The binder covers a patch of the sensory histidine kinase YfhA made of two helical stretches, a short strand between them and nearby loops. The strand offers backbone hydrogen bonds, while the surface around it mixes nonpolar and charged side chains.

Target sequence: MNLKIPPLAERTEDIPLLANHLLRQSADRHKPFVRAFSTDAMKRLMAAKWPGNVRQLVNVIEQCVALTSSPVISDALVEQALEGENTALPTFVEARNQFELNYLRKLLQITKGNVTHAARDGGAQPHRIL

Starting design, a minibinder of 91 residues: MSRRELVERVAREEAARYFPGIPLRVVPAREFGADLDFDEPGIELAIEDDAVEVLMNVNGERMSLFLFEEDLRSEAAIRRQFREDFEALAQ

Backbone model:
């Protein structure tokens, strides 16, 4: 455990990969029909500040999956989840979230050299948004 | 057949099944998503060694999704993932 992971807000180019991975995991557990983000939802995810970093992103995605009735997560649901973000109680949910965070950190380190093509130029590029 | 060629072939076959008449194009990763607000129906893919990024404008809705390395390990896996995604999104 000697590597430090930058804040998510400094790595916005990783957000499409992370969000889609989290969507797959949450949807497989709860609502398998959920498959995608609208492009406006993805733009909002990439534009957010993420003061809670990856933990906040996990919670936002899980809330969106829980609330959606569509295979496509809407911008409105993401906006609502970002506004409602709160500190979770330190229980079984906290332990699960820590496991998922550790997995995501490993994934980010693997993908940093493979998937971060044009986005390495210093931030969210409109043309690089999924 | 390379993995890229396989992914493209399967994507075109599955897209033709669920979104007939919708054009599909494969672009280099650096050009992917250049027009996120495109108005015309279409599917755009960026095929990389360990992932496929997808943008779609179908049924009046623009959306994005991913295939991951585990989805790309065989023709059957690639087909299953595209089929599951496209079936759900075609409603």
């Amino acid at each position: 455990m000697n590597l430090k992971i930058p804040p998510l807000a400094e790595r916005t180019e990783d957000i499409p990969l992370l969000a889609n991975h989290l969507l797959r995991q949450s949807a497989d557990r709860h609502k398998p029909f959920v498959r995608a983000f609208s492009t406006d939802a993805m733009k909002r995810l990439m534009a957010a500040k993420w003061p809670g970093n990856v933990r906040q992103l996990v919670n936002v995605i899980e809330q969106c999956v829980a609330l959606t009735s569509s295979p496509v997560i809407s911008d409105a649901l993401v906006e609502q989840a970002l506004e409602g973000e709160n500190t979770a109680l330190p229980t079984f949910v906290e332990a699960r979230n820590q496991f998922e965070l550790n997995y995501l950190r490993k994934l980010l380190q693997i993908t940093k050299g493979n998937v971060t093509h044009a986005a390495r130029d210093g931030g969210a590029q409109p043309h690089r948004i999924l | 057949m390379s993995r890229r060629e396989l992914v493209e072939r399967v994507a075109r076959e599955e897209a033709a099944r669920y979104f007939p008449g919708i054009p599909l194009r494969v672009v280099p990763a650096r050009e992917f998503g250049a027009d996120l607000d495109f108005d015309e129906p279409g599917i755009e893919l960026a095929i990389e060694d360990d992932a496929v990024e997808v943008l779609m404008n179908v049924n009046g809705e623009r959306m994005s999704l991913f295939l991951f390395e585990e989805d790309l390990r065989s023709e059957a896996a690639i087909r299953r993932q595209f089929r599951e995604d496209f079936e759900a999104l075609a409603q």

All structures here are computed, and every gain or loss in binding is likewise an estimate rather than a measurement.

At the start, Arg62 and Ser64 in the binder's fourth strand form backbone hydrogen bonds with target Thr39 and Phe37. Binder Phe66 and Phe68 lie against the target helix running through Pro16 and Arg24, and acidic binder residues pair with target Arg24, Arg35 and Lys43.

## Proline at 84

Q: Would the variant with proline in place of the binder's Glu84 bind better or worse than the starting design?

A: Far worse, by prediction. Glu84, in the binder's second helix, forms a salt bridge with target Arg35, whereas the variant has no reliably modelled position on the target. Proline removes the charge and tends to disrupt helices, and either could be responsible.

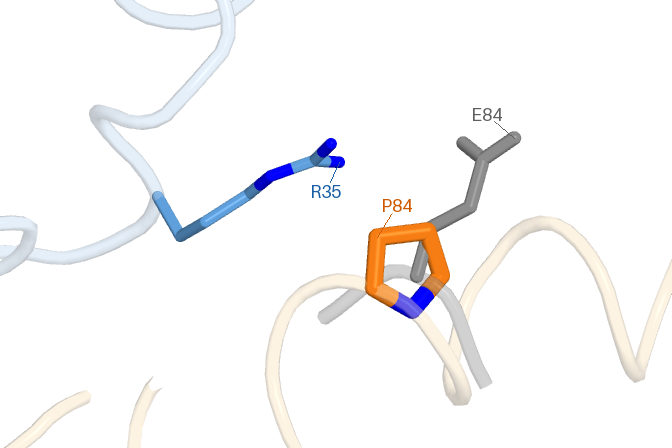
Proline (orange) in place of Glu84 (gray), with the variant overlaid on the earlier pose and target Arg35 in blue. Each close-up shows one of several predicted models, with close polar atoms joined by dashes; the text counts only contacts that most of the models share.

## Glutamate at 71

Q: Would you expect glutamate in place of Asp71 to loosen the binder's hold?

A: Yes, the predicted hold loosens. Asp71 reaches from a binder loop to form a salt bridge with target Arg24. With glutamate, the binder's placement becomes uncertain. Since the charge is the same, the longer side chain may be a poorer fit for this loop.

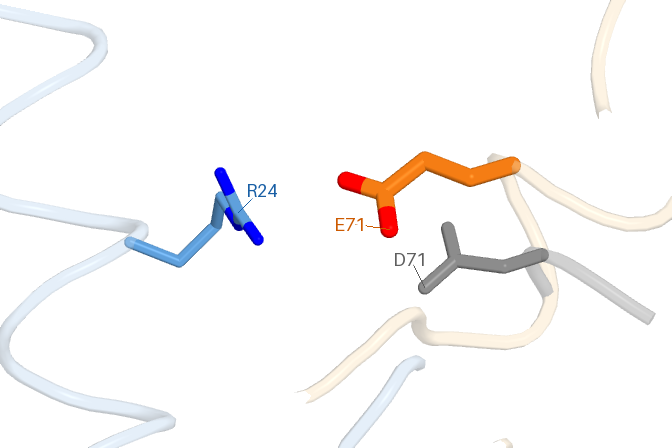
Glutamate in place of Asp71, with target Arg24.

## Leucine at 62

Q: Should leucine in place of the binder's Arg62 make binding worse?

A: Yes, it is predicted to be far worse. Besides its backbone hydrogen bond, Arg62 rests against target Thr39, but no dependable arrangement emerges for the variant. Leucine could in principle make the same backbone bond, which suggests that the side chain matters too.

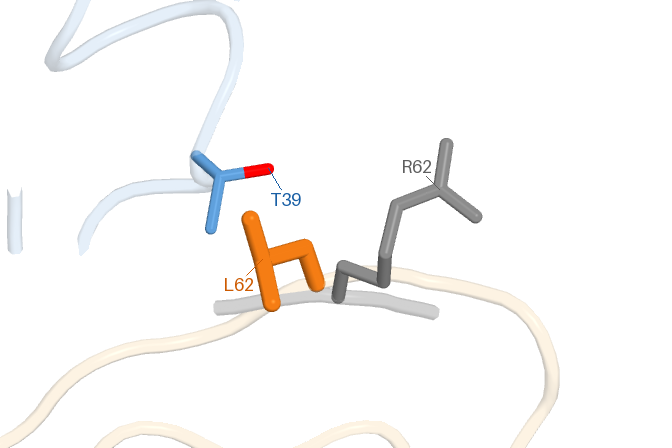
Leucine in place of Arg62, overlaid on the earlier pose, with target Thr39.

## Arginine at 89

Q: Is arginine in place of the binder's Leu89 an upgrade?

A: No, it is a large predicted downgrade. Leu89, in the second helix, lies against target Arg35. The variant's contacts cannot be read with confidence, but setting one positive charge beside another probably trades useful packing for repulsion.

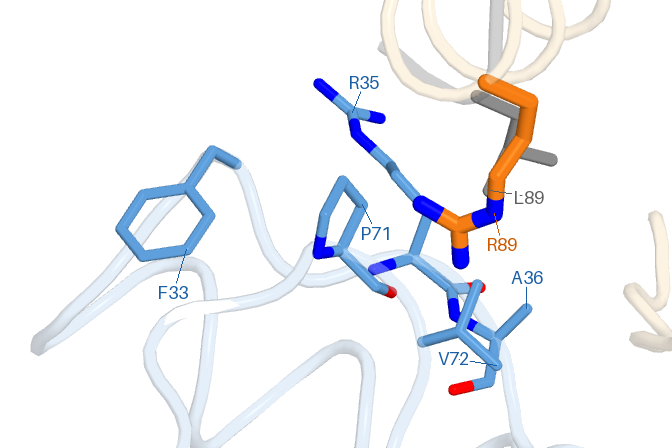
Arginine in place of Leu89, overlaid on the earlier pose, with target Phe33, Arg35, Ala36, Pro71 and Val72.

## Tryptophan at 68

Q: Does the variant with tryptophan in place of the binder's Phe68 bind less or more avidly than the best design so far?

A: Less avidly, as modelled, so the starting design stays. Phe68, in a loop, touches target Asn20, His21 and Arg24. Tryptophan keeps these contacts and adds target Leu17, but the binder shifts. Making room for the larger ring may cost more than the added contact returns.

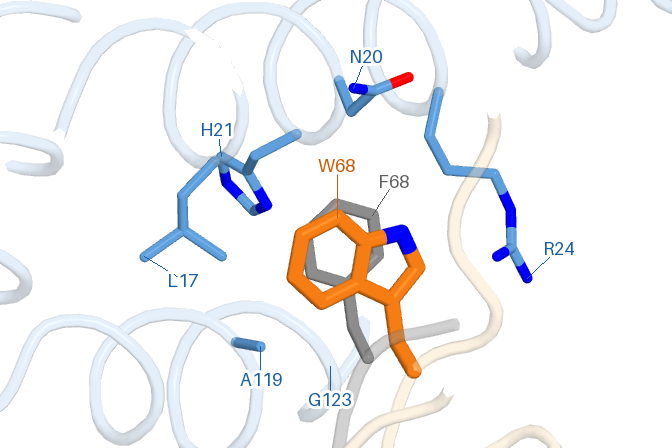
Tryptophan in place of Phe68, with target residues including Leu17, Asn20, His21 and Arg24.

## Glutamine at 53

Q: With glutamine in place of its Glu53, does the binder bind more or less avidly?

A: More avidly, the prediction suggests, and this becomes the best design so far. Neither residue, in the binder's third strand, makes a lasting contact with the target. Elsewhere, binder Leu36 gains a backbone hydrogen bond to target Thr39. Removing the negative charge may help indirectly, but contacts at position 53 do not explain the gain.

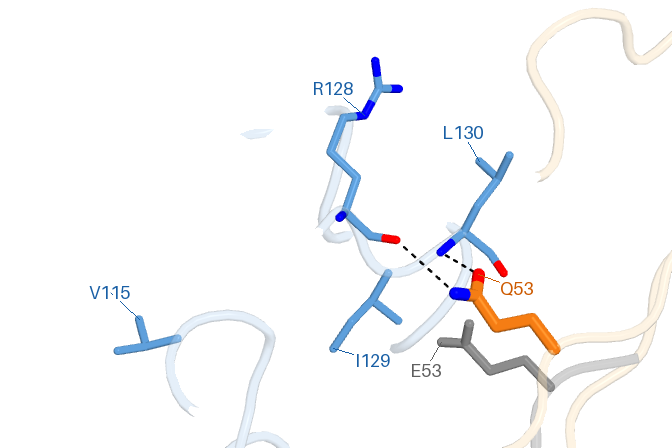
Glutamine in place of Glu53, with target Val115, Arg128, Ile129 and Leu130.

## Threonine at 53

Q: Would the variant with threonine in place of the binder's Gln53 bind better or worse than the best design so far?

A: Worse, by prediction. Like glutamine, threonine has no consistent contact with the target. The binder shifts, and its Leu65 settles against target Ala36. The contacts leave the loss unexplained, though being neutral and polar is apparently not enough here.

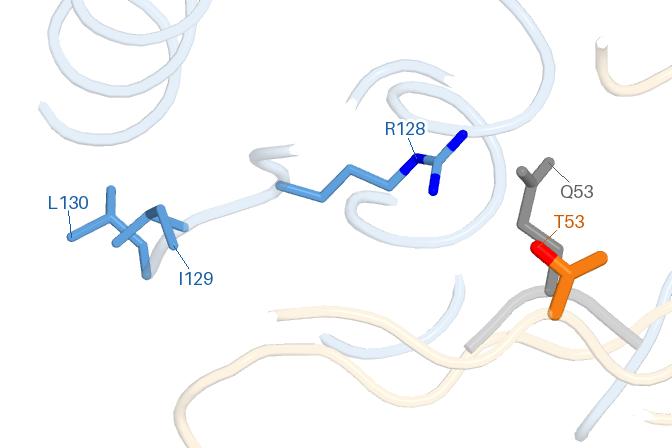
Threonine in place of Gln53, with target Arg128, Ile129 and Leu130.

## Histidine at 62

Q: Would you expect histidine in place of Arg62 to loosen the binder's hold?

A: Yes, the computed hold is far looser. Arginine lies along target Thr39, while the histidine variant cannot be placed reliably. As with leucine, a shorter side chain without a dependable positive charge seems ill suited to this strand position.

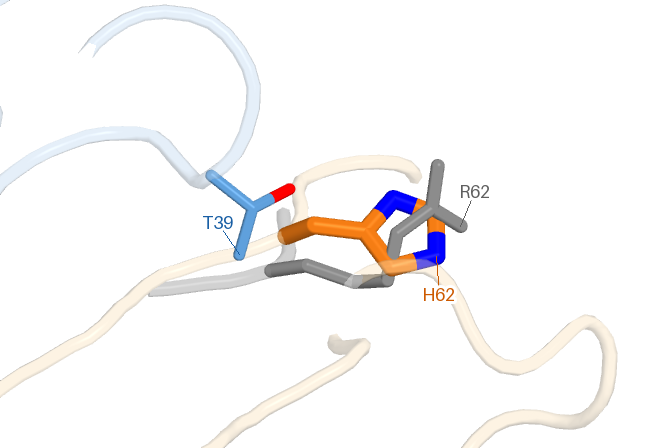
Histidine in place of Arg62, with target Thr39.

## Histidine at 65

Q: Should the variant with histidine in place of the binder's Leu65 bind worse than the best design so far?

A: Yes, far worse in the prediction. Leu65, in the fourth strand, only grazes target Asn20, Arg35 and Ala36, yet the mutation leaves the docking uncertain. A polar ring may disturb packing that holds this strand in position.

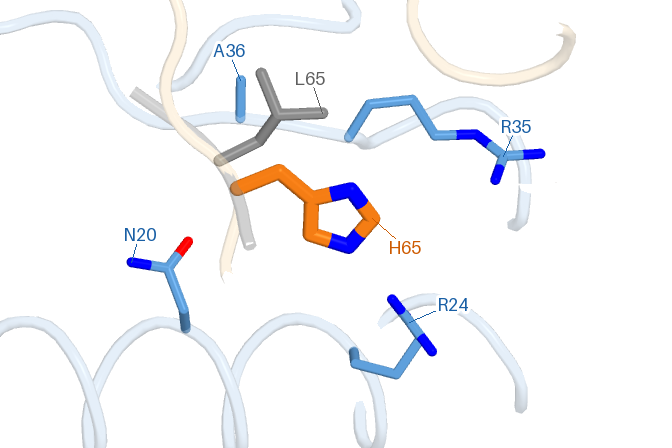
Histidine in place of Leu65, overlaid on the earlier pose, with target Asn20, Arg24, Arg35 and Ala36.

## Tyrosine at 53

Q: Is tyrosine in place of the binder's Gln53 an upgrade?

A: No, it is a steep computed downgrade. Gln53 has no persistent target contact to lose, and the variant yields no trustworthy complex, so the cause is unclear. Perhaps slender, flexible glutamine fits where a bulky ring or a branched threonine does not.

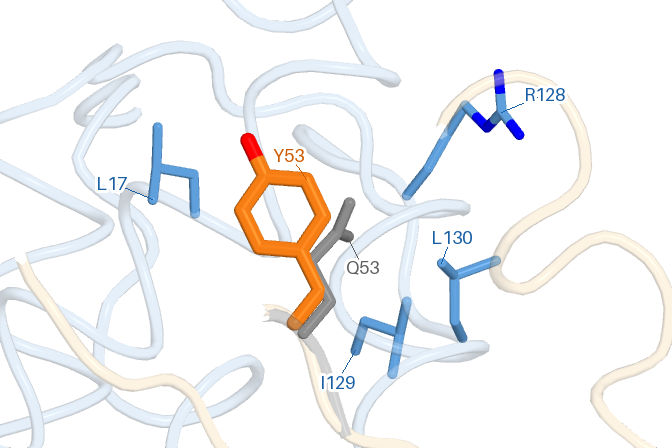
Tyrosine in place of Gln53, with target Leu17, Arg128, Ile129 and Leu130.

## Glutamine at 62

Q: Can you tell me whether the variant with glutamine in place of the binder's Arg62 binds less or more avidly?

A: Far less avidly, as modelled. Glutamine keeps both the backbone bond and the packing with target Thr39, and even adds a hydrogen bond to it. However, binder Leu36 loses its backbone bond to Thr39, and binder Phe68 loses a contact with target Leu17 that is present in the best design so far. Those losses, or the missing positive charge, may outweigh the new bond.

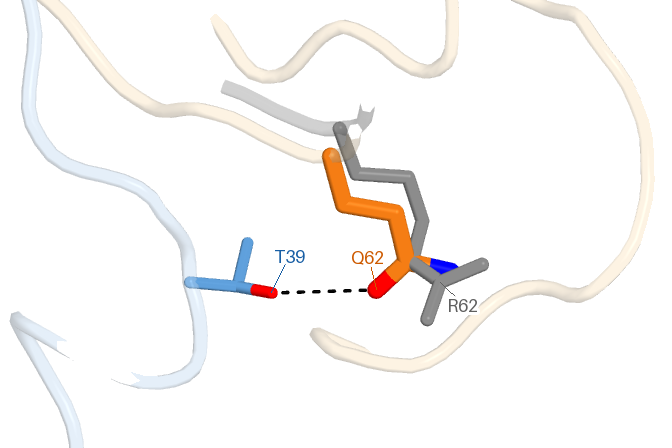
Glutamine in place of Arg62, with target Thr39.

## Serine at 31

Q: With serine in place of its Glu31, does the binder bind more or less avidly?

A: More avidly, it seems from the prediction, and Ser31 joins Gln53 in the best design so far. This loop position has no stable contact with the target before or after, so the contacts offer no explanation. Shedding a negative charge or altering the loop's preferred shape might contribute.

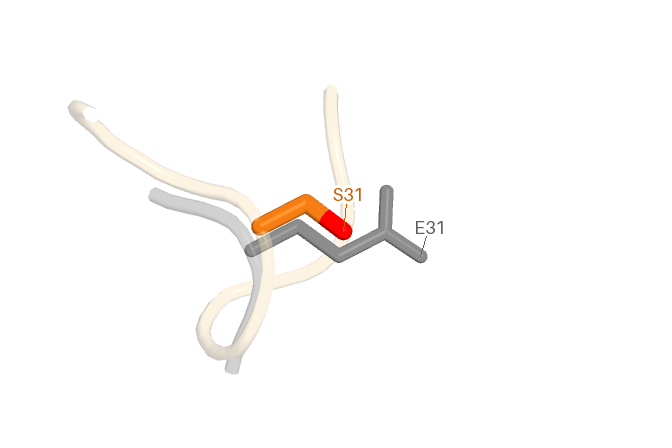
Serine in place of Glu31, with no target residue near enough to be drawn.

## Asparagine at 71

Q: Would the variant with asparagine in place of the binder's Asp71 bind better or worse than the best design so far?

A: It is predicted to bind worse. The salt bridge to target Arg24 disappears, and no lasting contact replaces it. Asparagine is close to aspartate in size but neutral, which points to the charge as important.

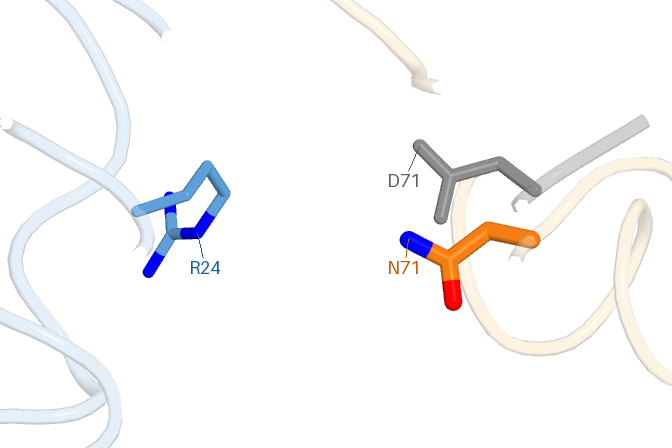
Asparagine in place of Asp71, with target Arg24.

## Tyrosine at 37

Q: Would you expect tyrosine in place of Asp37 to loosen the binder's hold?

A: Yes, the modelled hold weakens. Asp37, in a binder loop, forms a salt bridge with target Lys43, whereas tyrosine simply leans on that lysine. Contact with a ring seems a poor exchange for a pair of opposite charges.

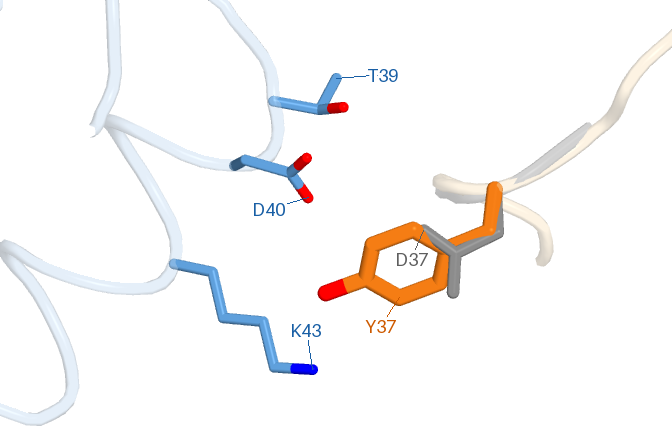
Tyrosine in place of Asp37, with the earlier binder overlaid on the new pose beside target Thr39, Asp40 and Lys43.

## Tryptophan at 71

Q: Should tryptophan in place of the binder's Asp71 make binding worse?

A: Yes, predicted binding is worse. Tryptophan lies against target Arg24 instead of forming a salt bridge. The binder shifts and its Asp85 pairs with Arg24, apparently without making up the loss. Taken with glutamate and asparagine, this suggests that position 71 needs both a negative charge and a short reach.

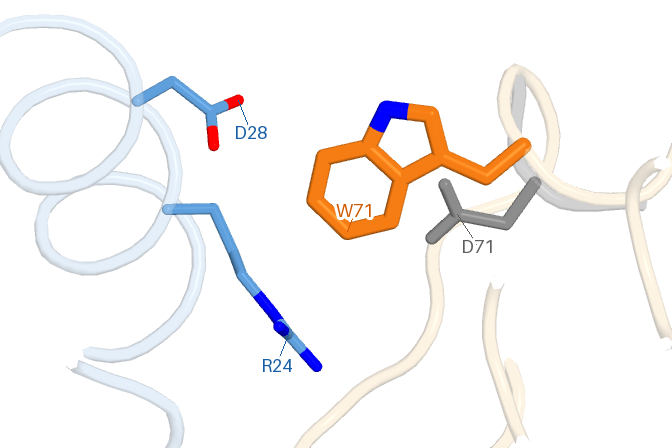
Tryptophan in place of Asp71, with the earlier binder overlaid on the new pose beside target Arg24 and Asp28.

## Lysine at 62

Q: Is lysine in place of the binder's Arg62 an upgrade?

A: Yes, it is a predicted upgrade, and the mutation is kept. Lysine preserves the backbone bond and packing with target Thr39, while binder Leu36 gains contact with target Met42. Unlike leucine, histidine and glutamine, it shares arginine's long reach and positive charge, which may be what this position needs. Its slimmer tip might also let the Leu36 loop settle closer.

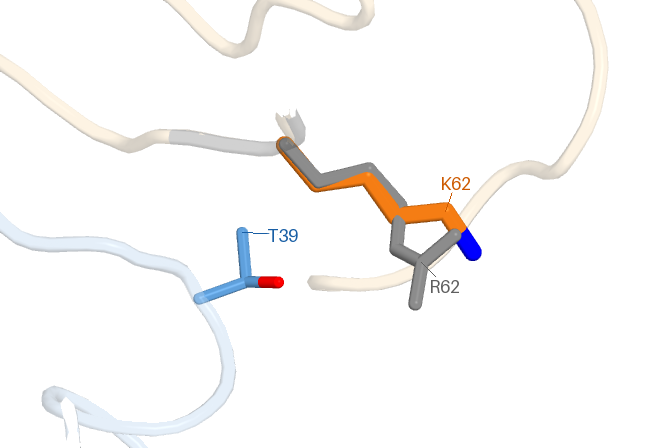
Lysine in place of Arg62, with target Thr39.

## The resulting design

The best design overall has serine in place of Glu31, glutamine in place of Glu53 and lysine in place of Arg62. It is predicted to bind far better than the starting design, and its interface is modelled with confidence.

Final sequence: MSRRELVERVAREEAARYFPGIPLRVVPARSFGADLDFDEPGIELAIEDDAVQVLMNVNGEKMSLFLFEEDLRSEAAIRRQFREDFEALAQ

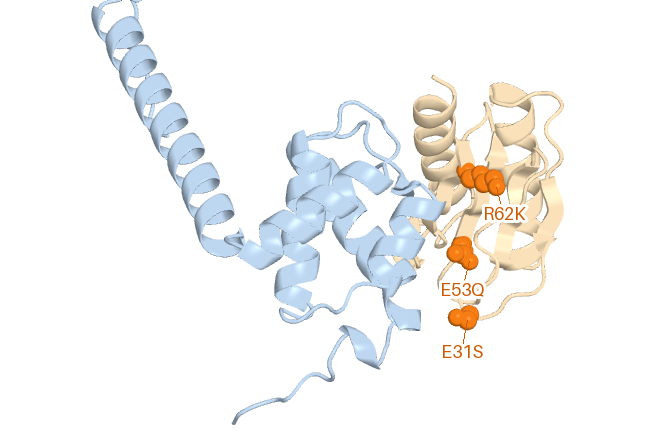
The whole final complex, with the target in pale blue, the binder in pale orange and binder Ser31, Gln53 and Lys62 as orange spheres.

## What this target wants

The predictions favor a binder strand that pairs through the backbone of positions 62 and 64 with target Thr39 and Phe37. Position 62 does best with a long, positive side chain, lysine ahead of arginine.

Nonpolar binder residues surround that pairing. Phe32, Phe66 and Phe68 cover the target helix from Pro16 to Arg24, Met63 and Leu65 meet target Ala36, and Leu36 rests on target Thr39, Met42 and Lys43. Acidic residues complement the target's positive charges: Asp71 for Arg24, Asp37 for Lys43, and Glu84 and Asp85 for Arg35, which binder Ala88 and Leu89 also touch. Outside the steady contacts, the predictions prefer serine at 31 and glutamine at 53 to the original glutamates.

They argue against trading salt bridges for aromatic or neutral residues, lengthening Asp71 or enlarging Phe68. They also disfavor proline at 84, arginine at 89, histidine at 65, threonine or tyrosine at 53, and shorter, largely uncharged residues at 62.